Engineer: How does a binder cover a helical surface where exposed hydrophobic side chains lie among charged ones, without burying a charge that has no partner? The target is a chemotaxis protein from Clostridia, possibly a single domain of it.

Target sequence: MNVEDRKFLDRINKYAEKVLGDIDPQKTPVSLQLEKLKPEMERIAGETGEALDDIFIRYMDLASEAGAEAERKLKEELGPDLDLDLGGE

Starting minibinder, 94 residues: SKTEDIVLKYAVKEPIETEEELDKKREAFVEEVRGIVSIPKIRALIIAKIDLYYGRKYILGEFSPSLSSAERAHLQNEALRLLRDILRLLKAAN

A model of the two together, with the target as the first chain:
Amino acid sequence: MNVEDRKFLDRINKYAEKVLGDIDPQKTPVSLQLEKLKPEMERIAGETGEALDDIFIRYMDLASEAGAEAERKLKEELGPDLDLDLGGE
Amino acid sequence: SKTEDIVLKYAVKEPIETEEELDKKREAFVEEVRGIVSIPKIRALIIAKIDLYYGRKYILGEFSPSLSSAERAHLQNEALRLLRDILRLLKAAN
Repeated sequence: MNVEDRKFLDRINKYAEKVLGDIDPQKTPVSLQLEKLKPEMERIAGETGEALDDIFIRYMDLASEAGAEAERKLKEELGPDLDLDLGGE
Repeated sequence: SKTEDIVLKYAVKEPIETEEELDKKREAFVEEVRGIVSIPKIRALIIAKIDLYYGRKYILGEFSPSLSSAERAHLQNEALRLLRDILRLLKAAN
């Protein structure tokens, strides 16, 4: 994930914390109400000139990738662990 | 922009609805797709992904106490990827 993608995700996650409470990076935004994120995505679309559907696609793609990456890194540090419930991806 | 509104309308919110409510919402989503996507192969693919999406949400709602944190997060992540695919396909069909 590049710096621009990380900044994009961080901005939306900060907004999500404000409107939805604390966010576990291992939980997907589908467990959140995506509709509540729309105002911030509209602001990003307005700033960048990108279409709103492309902003939602980018968010869902990056959020799912971040979840998978977090699980992979934890498994590498701890090894495969069938006895521990580490959460998401 | 109308494609994201369709997806948001039918995205399953928390707390996850009952099985009956999910089935009604799934059927409504499928019927809306039938009304706006004319290419049969693309329409069938979208409907298949809608069915998979609601299947994941059904498990997350109905079987939540039986799911580990890892299983729950995996299902939520799969559901998110399915919803992304639906939006991509709806955009490509228009």

Analyst: All structures and binding effects here are predictions from modelled interfaces, not measurements. Each design is compared with the parent sequence, meaning the best one so far. At the start, the binder touches the target mainly through helices 1 and 4.

Engineer: What do T3N in helix 1, K13R in the following loop and L87F in helix 4 do together?

Analyst: They give a predicted loss. In the parent sequence, T3 hydrogen-bonds to target D53, K13 forms a salt bridge with target E35, and L87 rests against target I57 and M60. The variant cannot be placed reliably, and no single substitution can be blamed.

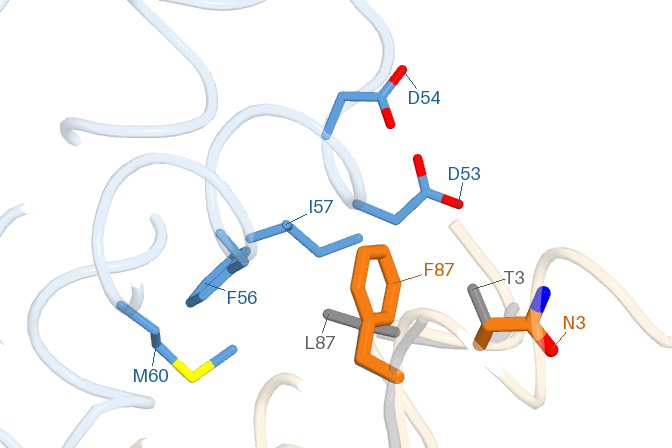
L87F and T3N are overlaid near target D53, I57 and M60, with old side chains gray, new ones orange and target residues blue. These views use one predicted model apiece and draw its polar contacts as dashes; a bond that most other predictions lack is treated as absent in the text.

Engineer: What about E4P, near the start of helix 1?

Analyst: This is a better predicted binder and becomes the parent sequence. Both side chains lie against target L52, D53 and F56, but glutamate puts a negative charge beside D53. Proline probably relieves that repulsion, and a helix's first turn usually tolerates its ring. The binder also shifts, and its K91 loses a salt bridge to target D53.

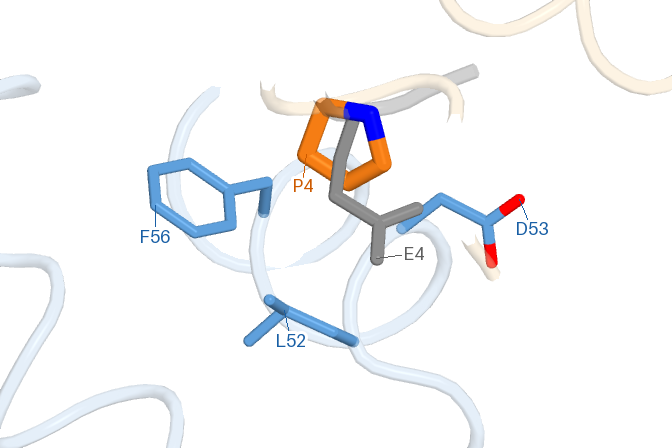
E4P is shown beside target L52, D53 and F56.

Engineer: And P4T with L80W in helix 4?

Analyst: The pair brings a predicted loss. T4 hydrogen-bonds to target D53. W80 keeps leucine's contacts with target V30, M60, A63 and S64, and adds L34 and Y59. However, binder L87 loses target D53 and M60, and binder R81 loses target S64. The bulky ring may displace its neighbours, though its effect is not isolated.

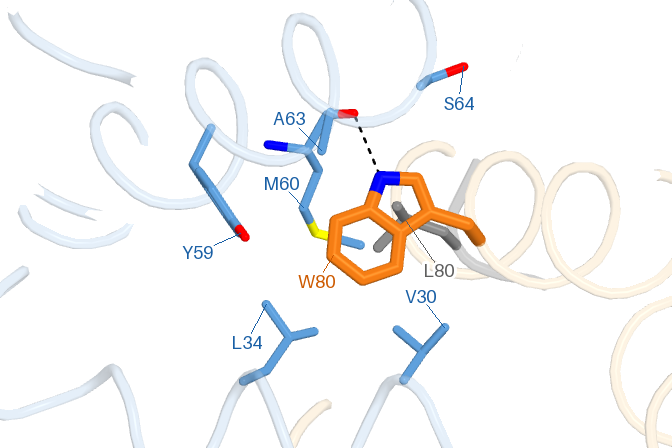
L80W is shown among target V30, L34, Y59, M60, A63 and S64.

Engineer: How do A70Y, L80H and R84M fare, all in helix 4?

Analyst: They make a poorer predicted binder. A70 only grazes target E71, but L80 occupies the hydrophobic patch around target M60, and R84 forms a salt bridge with target D61. The variant sits differently, with none of the new residues in steady contact.

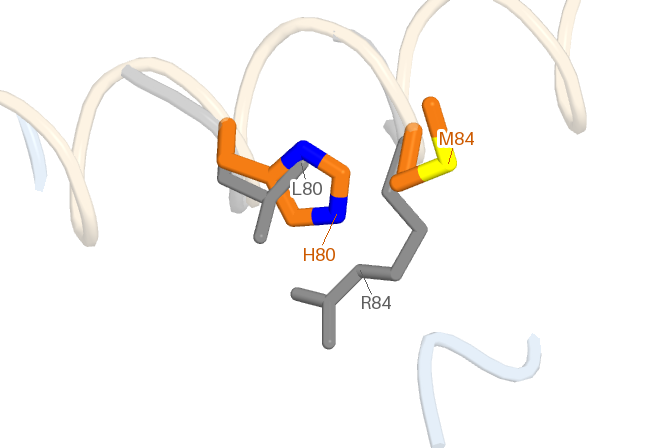
L80H and R84M are shown in an overlay of the two binders.

Engineer: What does A11Y do in helix 1?

Analyst: It causes a large predicted loss. Alanine fits against target S31, whereas with tyrosine no dependable arrangement emerges. The likely reason is too little room for an aromatic ring.

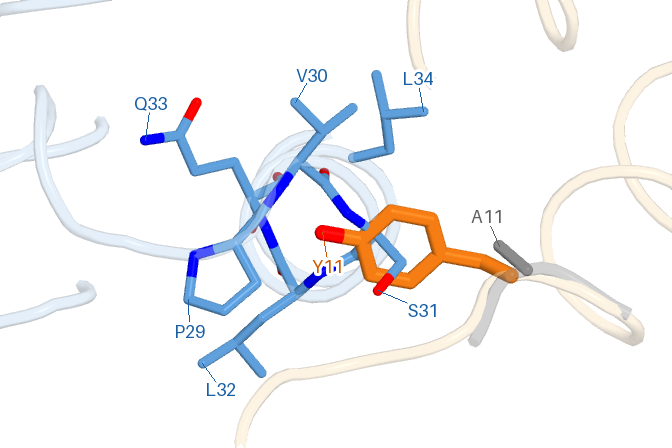
A11Y is overlaid near target residues P29 through L34.

Engineer: Suppose P4F and R84M are combined with E14H in the loop.

Analyst: The result is a predicted loss. The binder adopts another placement, in which position 4 leaves target L52, D53 and F56, position 14 leaves target P29, and position 84 leaves target M60 and D61. The three effects cannot be separated.

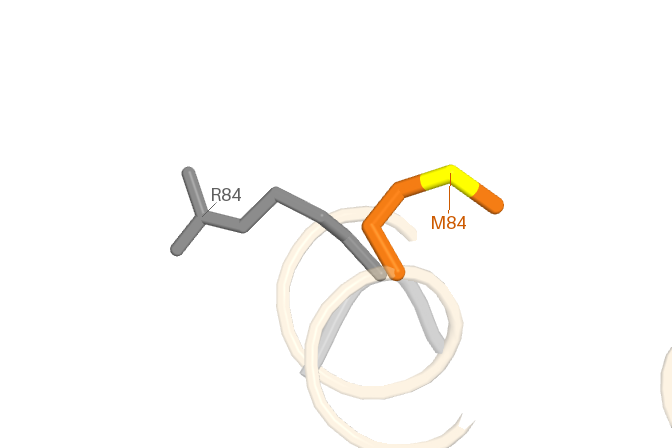
R84M is shown with the two binders superimposed.

Engineer: What comes of D5G in helix 1 with A70L, R81E and R84I in helix 4?

Analyst: This is a far poorer predicted binder, with no reliable placement. The substitutions remove the partners of target K38 and D61, and alter residues next to target S64 and E71. Losing both salt bridges is a plausible cause, and glycine may also loosen the helix.

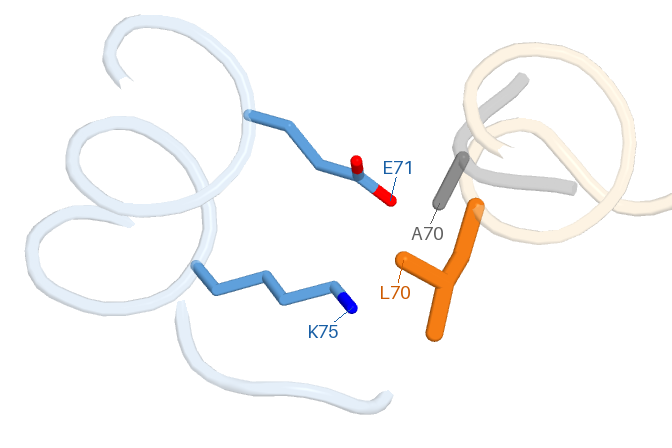
A70L is overlaid near target E71 and K75.

Engineer: And R81Y alone?

Analyst: A large predicted loss follows. Tyrosine touches target S64, as arginine does. Elsewhere, binder E14 and L87 lose contacts while binder S1 and A70 gain them, so the contacts do not explain a loss this size.

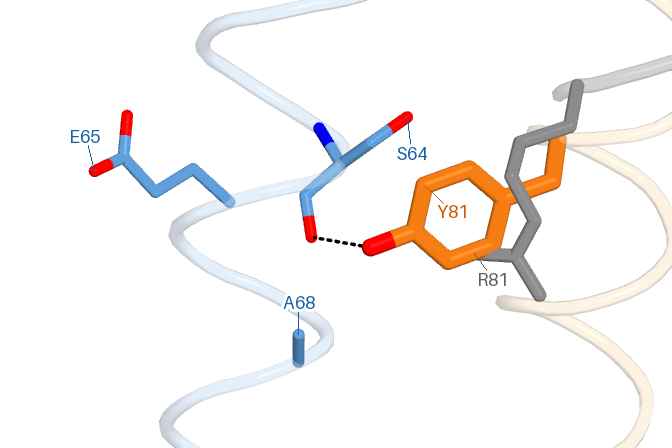
R81Y is shown beside target S64, E65 and A68.

Engineer: What about R84Y, one helical turn along?

Analyst: That is also a much poorer predicted binder. Arginine lays its chain against target M60 and pairs its charge with target D61. Tyrosine holds no steady contact, and the binder sits differently. Since designs with methionine or isoleucine here also lose ground, the position probably needs its positive charge.

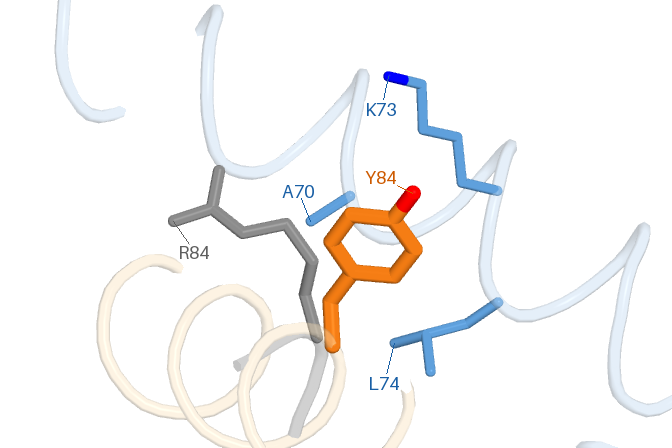
R84Y is shown in an overlay near target A70, K73 and L74.

Engineer: How does T3N fare when paired with H74F in helix 4?

Analyst: It is a predicted gain, and both substitutions enter the parent sequence. T3 by now only brushes target D53, whereas N3 hydrogen-bonds to it, as does binder S1. F74 keeps histidine's light touch on target E71 and adds one on target L86. Better hydrogen bonding may contribute, but neither substitution is tested alone.

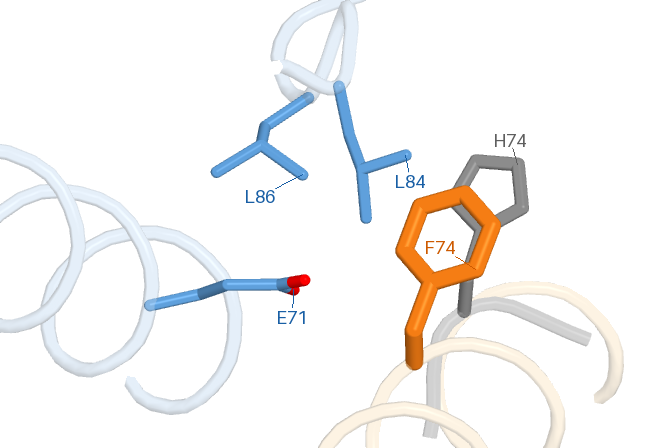
H74F is shown with target E71, L84 and L86.

Engineer: What happens with P4I, D5W and F74V?

Analyst: Predicted binding is about unchanged, so the parent sequence stays. I4 still meets target L52 and F56, and its backbone hydrogen-bonds to target D53. W5 replaces the salt bridge to target K38 with packing, and V74 has no steady contact. These positions may be tolerant, or the effects may cancel.

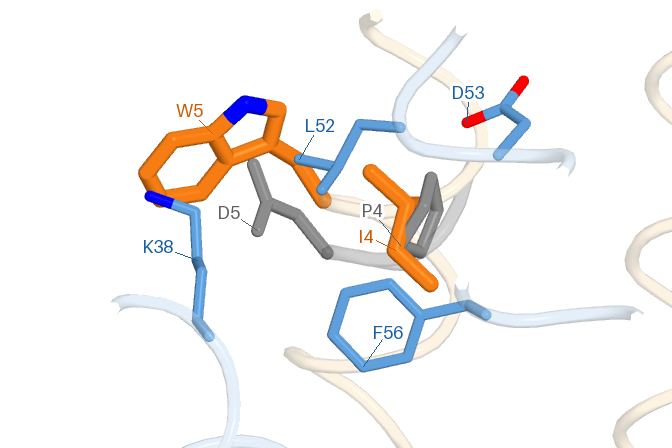
P4I and D5W are shown beside target K38, L52, D53 and F56.

Engineer: And L80K by itself?

Analyst: The predicted loss is large. Leucine contacts target V30, M60, A63 and S64, while lysine keeps only V30. Binder L87 also leaves target M60. Burying a charge in this mostly nonpolar patch is probably too costly.

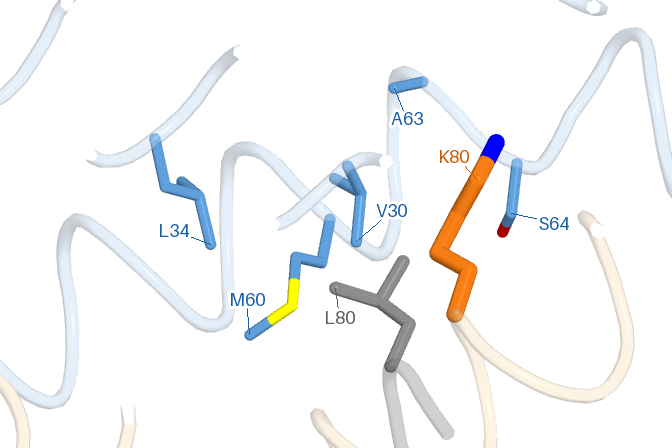
L80K is shown among target V30, L34, M60, A63 and S64.

Engineer: What if L80K comes with K57R in helix 3?

Analyst: The design is again a far poorer predicted binder, now without a reliable placement. K57 only skims target P29, and arginine preserves its charge. Given its effect alone, L80K is the likelier cause.

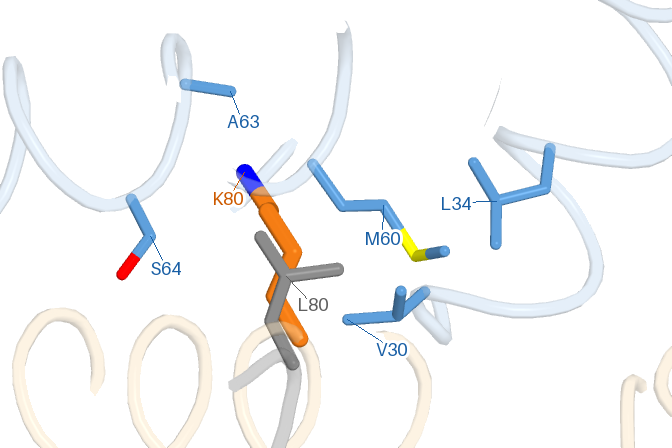
L80K is overlaid near target V30, L34, M60, A63 and S64.

Engineer: What does L8I do in helix 1?

Analyst: It leaves predicted binding essentially level and is not kept. Isoleucine meets target L34, E35 and F56 just as leucine does, suggesting that either hydrophobic shape fits.

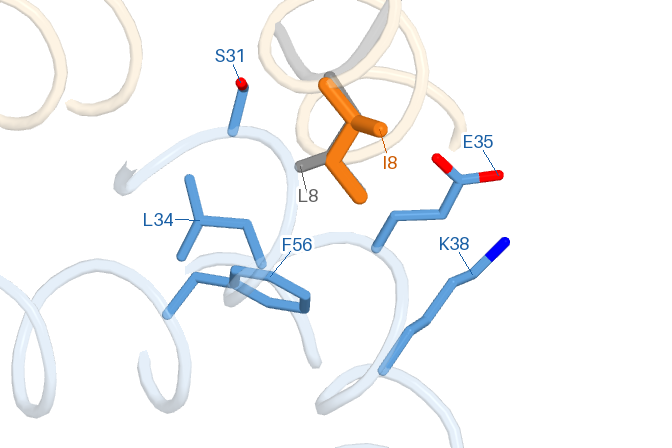
L8I is shown beside target L34, E35 and F56.

Engineer: And L8I together with E31A in helix 2, and K57R and F63L in helix 3?

Analyst: Together they yield a predicted gain, and all four are carried forward. I8 keeps the same partners, and R57 lightly touches target V30 as well as P29. Binder positions 31 and 63 have no steady target contact before or after. The contacts offer little explanation, although the result for L8I alone points toward the other substitutions or their combination.

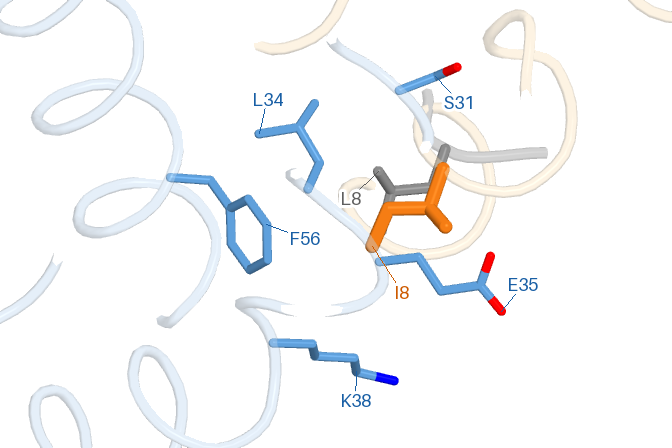
L8I is shown with target S31, L34, E35, K38 and F56.

Engineer: On that parent sequence, what about K25Q in helix 2 with L80K?

Analyst: They produce a large predicted loss, and the binder cannot be placed with confidence. K25 has no steady target contact to give up, so replacing the leucine against target V30 and M60 with a charge is again the probable cause.

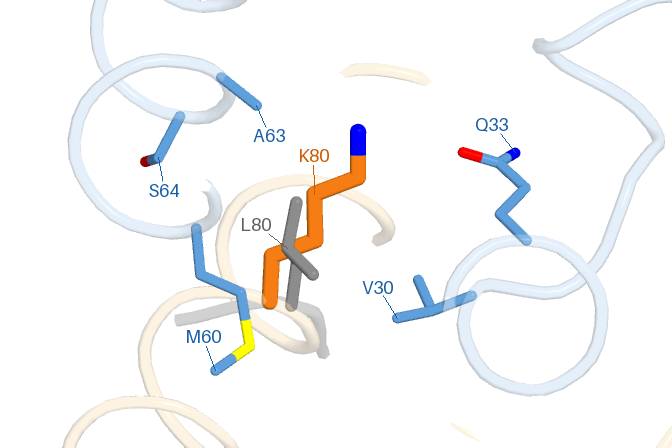
L80K is overlaid near target V30, Q33, M60, A63 and S64.

Engineer: How about V12G in the loop, with Y54F and R56Y in helix 3?

Analyst: This is a better predicted binder, and all three are kept. G12 retains valine's backbone hydrogen bond to target S31, while binder positions 54 and 56 still make no steady contact. Binder K13 gains packing against target S31, L32 and E35. Glycine may let the loop settle closer, but the gain belongs to the group.

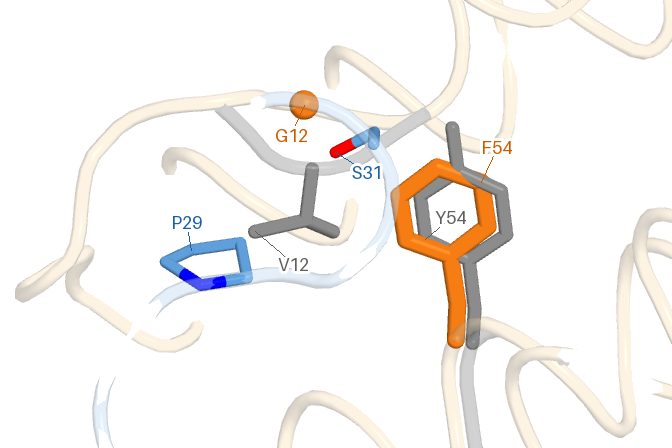
V12G and Y54F are shown with target P29 and S31.

Engineer: Which design is best overall?

Analyst: That one, a far better predicted binder than the start, with a confidently modelled interface. It carries T3N, E4P, L8I, V12G, E31A, Y54F, R56Y, K57R, F63L and H74F.

Final sequence: SKNPDIVIKYAGKEPIETEEELDKKREAFVAEVRGIVSIPKIRALIIAKIDLYFGYRYILGELSPSLSSAERAFLQNEALRLLRDILRLLKAAN

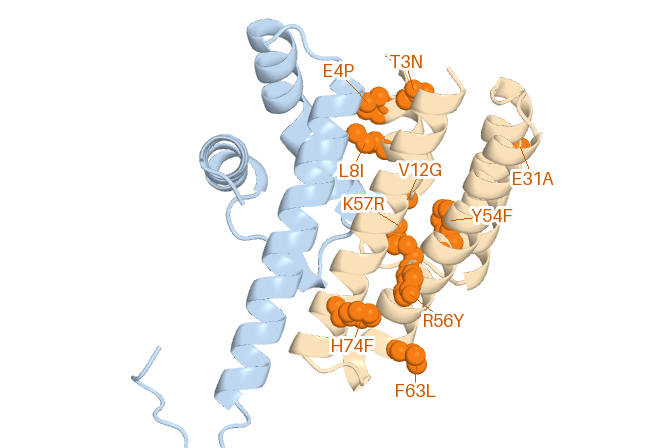
The whole final complex is shown with the target pale blue, the binder pale orange and side chains that differ from the start as orange spheres.

Engineer: So what does this target want from a binder?

Analyst: The predictions favor a hydrophobic centre bordered by matched charges. On binder helix 4, that means L80 against target V30, L34 and M60, and L87 against target F56, I57 and M60. Arginine is favored at binder position 84, pairing with target D61, and at 81, hydrogen-bonding to target S64.

On binder helix 1, they favor an uncharged residue such as proline at 4, leucine or isoleucine at 8, and a small residue at 11. Around the edge, binder S1 and N3 hydrogen-bond to target D53, while binder D5, K13 and K91 pair with target K38, E35 and D54 respectively, though none of these pairings is tested alone. The predictions argue against a negative charge at binder position 4, lysine at 80, and tyrosine at 11, 81 or 84.